A minibinder against the PPC domain of AT-hook motif nuclear-localized protein 21

This site poses two chemical problems: a strand edge whose backbone needs hydrogen-bond partners, and a largely apolar sheet face beside it to be shielded from water. It belongs to the PPC domain of AT-hook motif nuclear-localized protein 21 from Arabidopsis thaliana. All structures and effects on binding described here are computed, not measured in a laboratory.

Target sequence: ANTLRAHILEVGSGCDVFECISTYARRRQRGICVLSGTGTVTNVSIRQPTAAGAVVTLRGTFEILSLSGSFLPPPAPPGATSLTIFLAGAQGQVVGGNVVGELMAAGPVMVMAASFTNVAYERLPLDEHEEHLQSGG

Starting binder: GLVVYEMEPEDMFRIMLKEEPLQDKLIDNPEIFELFKEALKDKKDVDIDEADKEVEEAAKKREEREKEEEEN

In silico complex, binder last:
């Protein structure tokens, strides 16, 4: 059965947010959908969403404006694990993209996430199939 | 490292339906929206039909904004 759970993940200062969530997904053997995040991160590298896909390393500490993504434990389709972040600089400037490499917490980072079993991510129209199964398919 | 706090899925769902950036998450990831709806279909204090309506309206508003920006 599909069992969805809701979590707040607190990643301690000096810890890699990406690695912490990835490890949690593997240890629990559950997919993790990252819905939001708050806190500060440091020296973030991101791939911007422009056509060139340039990687920019942002030196210093930035406030998280949004954090989203998904983490799937093996076996998972290519590209199934990703993390997208938008950041505010000290003067309010906004920059964002896909996290490349570490996402180091500068202070505690709080992540709102949902988890689910691997079966739930098959990408079949599950609610349609459940209706069909009632008819004896 | 990591400290994990549990919360009720219906509480998280309500937050997602209320906050515009999280509504966008449901619009862009219909499989996630369906997982929440399936998990909560038997909860008396969660209105699945209202949730569908809210996400549909959020999607319409976003589509209208994108058309205006494209024309400018």
């Amino acid at each position: 059965a599909n069992t969805l759970r809701a979590h707040i993940l607190e990643v301690g200062s000096g810890c890699d947010v990406f690695e912490c969530i990835s490890t949690y997904a593997r240890r629990r053997q559950r997919g993790i959908c990252v819905l939001s995040g708050t806190g500060t991160v440091t020296n973030v590298s991101i791939r911007q969403p422009t056509a060139a896909g340039a990687v920019v390393t942002l030196r210093g500490t930035f406030e998280i404006l949004s954090l989203s993504g998904s983490f799937l434990p093996p076996p998972a389709p290519p590209g199934a694990t990703s993390l997208t972040i938008f950041l505010a600089g000290a003067q309010g400037q906004v920059v964002g993209g896909n996290v490349v490499g570490e996402l180091m917490a500068a202070g505690p980072v709080m992540v709102m996430a949902a988890s689910f079993t691997n079966v739930a991510y098959e990408r079949l129209p599950l609610d349609e199939h459940e209706e069909h199964l009632q008819s004896g398919g | 490292g990591l400290v994990v706090y549990e919360m009720e899925p219906e509480d998280m769902f309500r937050i997602m339906l209320k906050e515009e950036p999280l509504q966008d998450k449901l619009i862009d990831n219909p499989e996630i929206f369906e997982l929440f709806k399936e998990a909560l279909k038997d909860k008396k204090d969660v209105d699945i039909d209202e949730a569908d309506k809210e996400v549909e309206e959020a999607a319409k508003k976003r589509e209208e904004r994108e058309k205006e920006e494209e024309e400018n």

The 72-residue binder pairs its N-terminal strand with target residues A6 to G12. Its first three helices cover target L4, C33, L35 and M112 to F116. Each mutant is made from the best design so far, the incumbent, and residues belong to the binder unless assigned to the target.

What V3R/E6L/E34H does to predicted binding, relative to the starting design, is essentially nothing. On the strand, R3 keeps the backbone hydrogen bond to target E10, while L6 trades a hydrogen bond with target H7 for packing against it. H34, in helix 3, makes no lasting contact. The starting design stays.

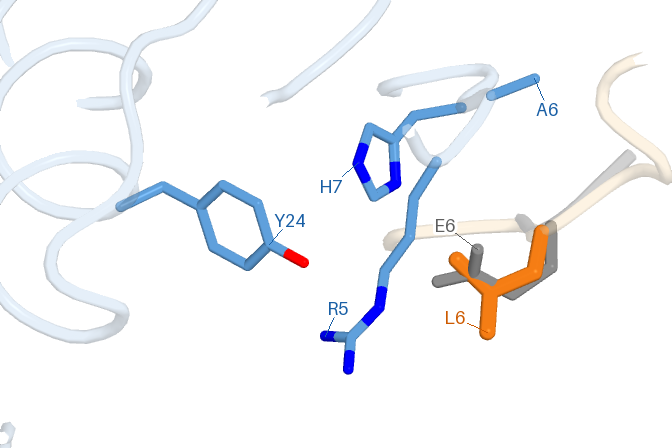
E6L beside target R5, A6, H7 and Y24, with the old side chain gray, the new one orange and target residues blue. Here and below, any dashes link polar atoms that lie close in one sampled model; the text counts only contacts that most of the models share.

Modelled binding deteriorates after F36M, and the mutation is dropped. The phenylalanine in helix 3 lies against target L4 and A114; methionine keeps the former but exchanges the latter for target L35. A broad, rigid ring probably fills this apolar space better than a flexible chain.

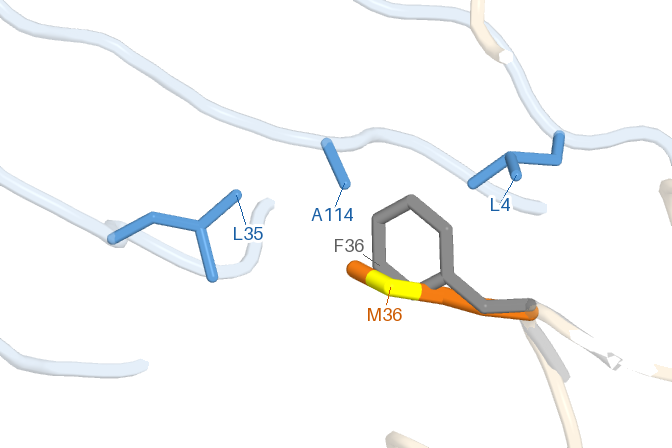
F36M among target L4, L35 and A114.

Relative to the incumbent, E38K seems to leave predicted complex formation unaffected. This helix 3 position, previously without a steady partner, gains a backbone hydrogen bond to target N2. A bond to that terminal loop may be worth little, and the mutation is not kept.

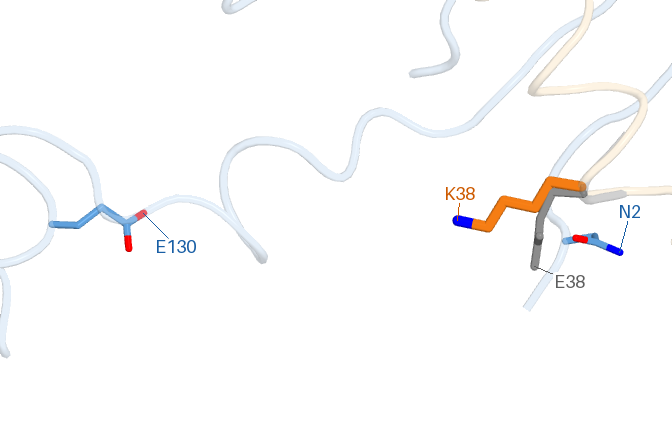
E38K with target N2 and E130.

What E31F does to computed binding is improve it. The glutamate in helix 3 has no stable contact, whereas phenylalanine reaches target F116 and L124, plausibly extending the buried hydrophobic surface. K25 also gains hydrogen bonds to the backbone of target L35 and L67. This mutant becomes the incumbent.

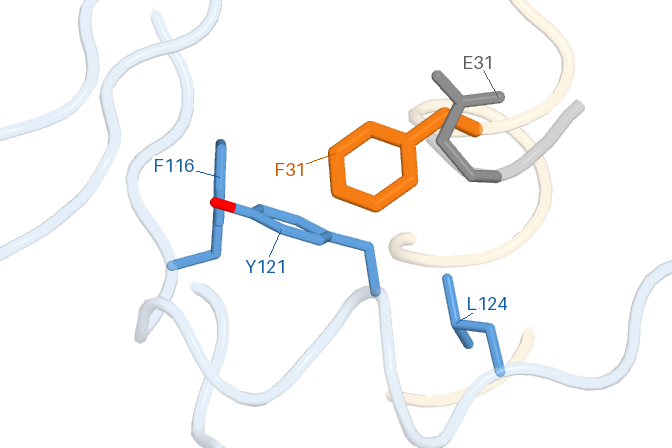
E31F with target F116, Y121 and L124.

After V3E/E6D/K25F/F31S, predicted binding weakens, so the incumbent stands. The strand mutations preserve their hydrogen bonds. In helix 2, F25 rests on target C33 and L35 but cannot donate the lysine's bonds to the target backbone, and S31 gives up the aromatic packing. Either loss could matter, and this mutant cannot separate them.

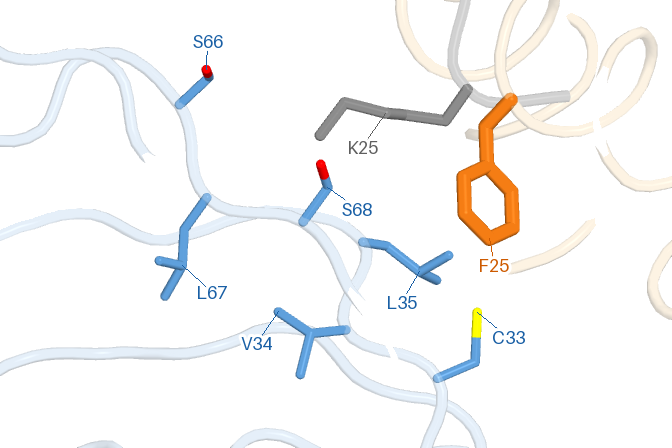
K25F with target C33 to L35 and S66 to S68.

E6S/I32Y/L35E/A39V seems to strongly disfavor complex formation in the prediction and is discarded. The binder can no longer be placed reliably, so only the old contacts guide us. In helix 3, I32 touches target C33 and L35, binder L35 touches target L4 and F116, and A39 meets target L4. Burying a carboxylate there while enlarging its neighbors could disrupt the whole face.

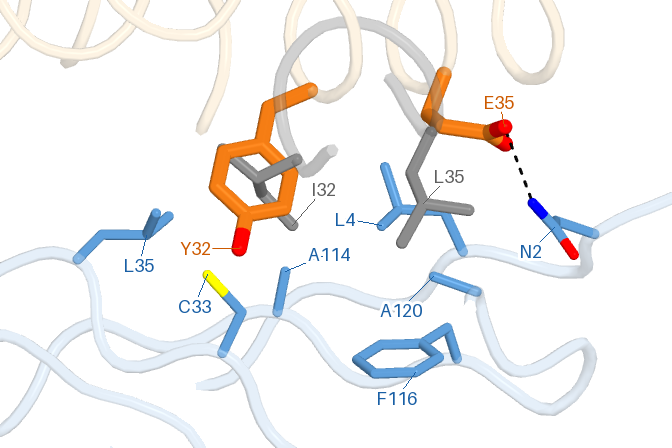
L35E and I32Y with target L4, C33, L35, A114 and F116.

The expected effect of V3T/M16L/E69A is to improve binding, and all three mutations are carried forward. T3 keeps the backbone pairing with target E10, and A69, in helix 4, has no regular partner. In helix 1, L16 retains the methionine's contact with target L35 and adds target M112, which I15 now touches too. A closer apolar fit is the likeliest explanation, though M16L is not tested alone.

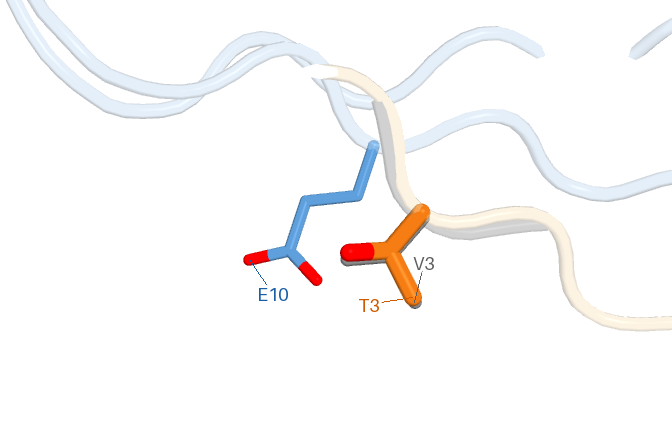
V3T beside target E10.

Modelled binding remains comparable after G1Q/E6D/M7I/I48L, leaving the incumbent in place. Q1 and I7, flanking the strand, keep their backbone bonds to target G12 and A6, and D6 still bonds to target H7. Isoleucine covers target A6 and I8 as methionine does, while L48 in helix 4 stays out of the interface.

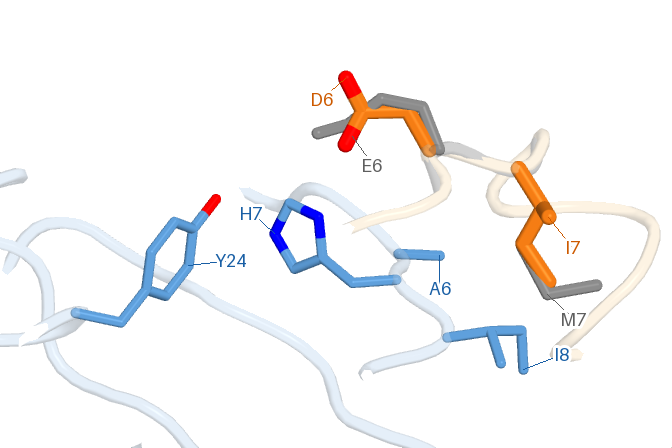
M7I and E6D with target A6, H7, I8 and Y24.

The reversion T3V seems to leave computed complex formation unchanged, and threonine stays. Both side chains are beta-branched and suit a strand, and the bond to target E10 uses only the backbone. This suggests that the earlier gain owes little to V3T.

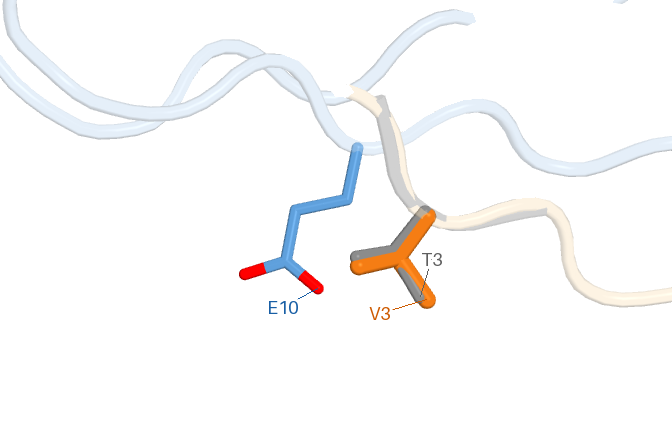
T3V beside target E10.

What G1Q/M7I/K53R/E54I does to predicted binding is improve it, giving a new incumbent. Q1 and I7 preserve their predecessors' contacts, and R53 and I54 in helix 4 do not engage the target steadily. Elsewhere, L22 gains packing against target M112 and K25 a hydrogen bond to target S66. The helix 4 mutations may act indirectly, since the other two also appear in a neutral mutant, but contacts at the mutated positions do not explain the gain.

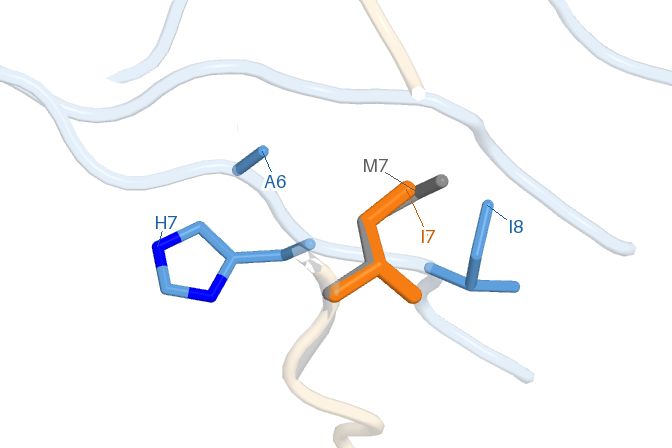
M7I with target A6, H7 and I8.

Expected binding deteriorates sharply after Q1Y/L2E/L16G/N29V, which yields no dependable pose and is set aside. In the incumbent, L2 nestles against target L9, C20 and Y24, and L16 covers target L35 and M112. Glutamate would bring charge into the first patch, while glycine would uncover the second and might loosen helix 1. The loop mutations could also contribute.

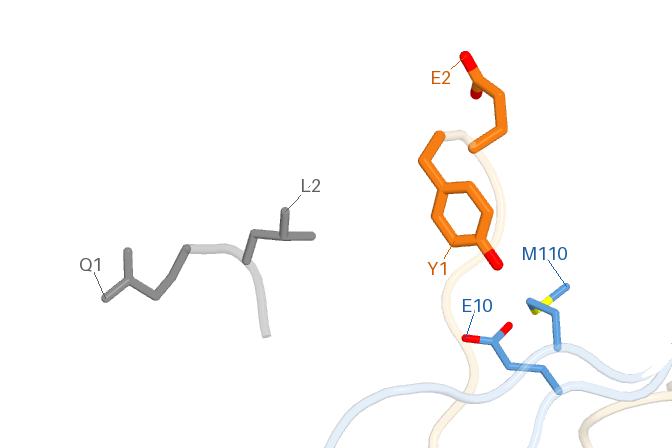
Q1Y and L2E with target E10 and M110, the old binder laid onto the new pose.

Relative to the incumbent, T3V/I7M/E8P/N29K seems to leave modelled complex formation unaffected and is not adopted. Strand pairing persists, and position 8 still only grazes target A6. K29 keeps its loop's contact with target C33 and adds a salt bridge to target E130, perhaps offset by K25 losing its bond to target S66.

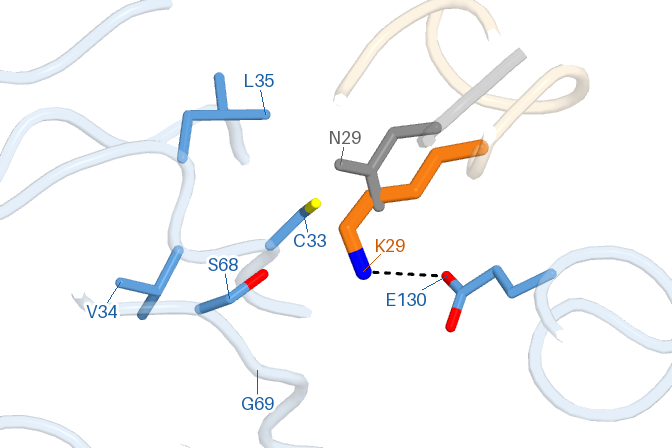
N29K with target C33 to L35, S68, G69 and E130.

T3V/I7M/K43D does essentially nothing to predicted binding, and the incumbent remains. V3 and M7 reproduce the existing contacts along the target's strand edge. The charge reversal falls at a loop position with no persistent target contact, where water presumably accommodates either sign.

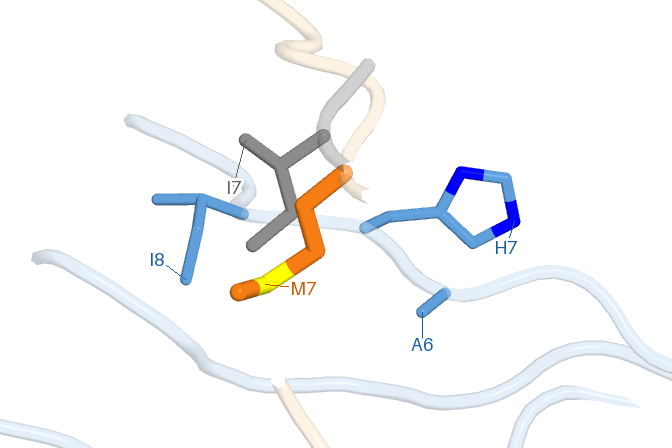
I7M with target A6, H7 and I8.

Computed binding worsens after T3D/I7M/F31S/A39D, so none of these is kept. D3 holds the backbone bond but puts a negative charge near target E10. S31 exchanges packing on target F116 and A120 for a hydrogen bond to target Y121, and D39 brings a carboxylate against apolar target L4. Any of these could be costly, whereas M7 keeps the same partners.

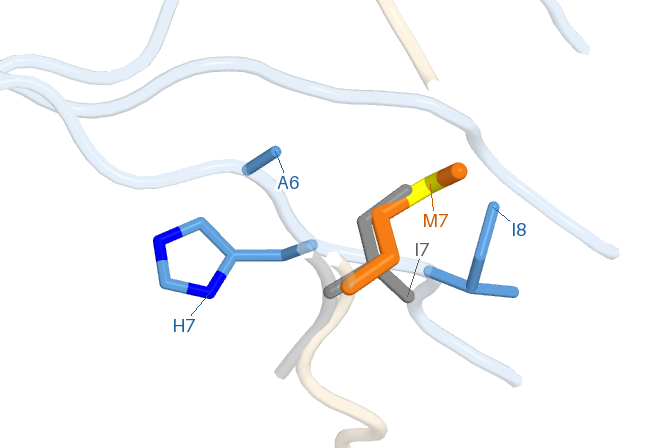
I7M beside target A6, H7 and I8.

P9I seems to make no difference to predicted complex formation, and proline stays. At the start of helix 1, either residue leans on target L4, so the larger side chain apparently adds little useful burial.

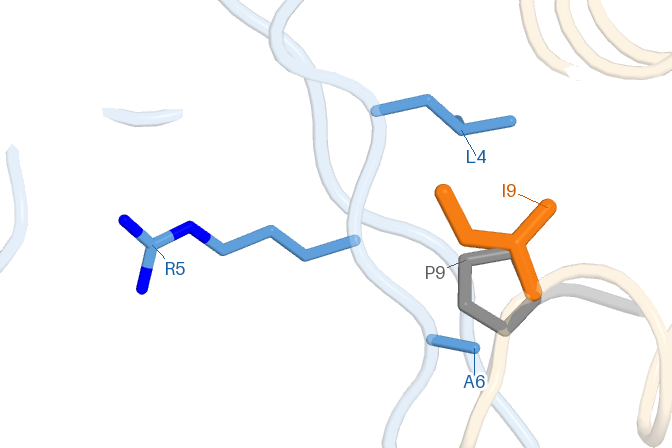
P9I with target L4, R5 and A6.

The best design overall is therefore G1Q/V3T/M7I/M16L/E31F/K53R/E54I/E69A, which is predicted to bind far better than the start and has a confidently modelled interface.

Final binder: QLTVYEIEPEDMFRILLKEEPLQDKLIDNPFIFELFKEALKDKKDVDIDEADRIVEEAAKKREEREKEAEEN

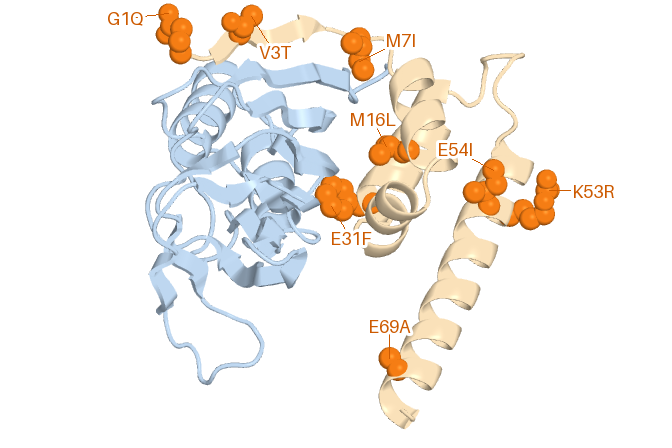
The whole final complex, with the target pale blue, the binder pale orange and side chains that differ from the start as orange spheres.

The predictions favor a binder that pairs a strand with target A6 to G12 and covers the neighboring surface with apolar side chains. Along that strand, L2 and V4 supply aliphatic packing against target L9 and Y24, and Y5 covers target I8. Position 3 accepts valine or threonine, and position 7 methionine or isoleucine. Around target M112, the favored design places hydrophobic residues at 12, 15, 16 and 22, with lysine at 25 donating hydrogen bonds to the target backbone nearby.

The clearest preferences, each isolated by a single mutation, are for phenylalanine at 31, against target F116, and at 36, against target L4 and A114, with aliphatic I32 and L35 completing that face of the binder. Combined mutations argue, less directly, against acids at 2, 35 and 39 or near target E10, glycine at 16, serine at 31, and aromatic bulk at 25 or 32. Extra polar contacts at the rim, from lysine at 29 or 38, bring no evident gain in predicted binding.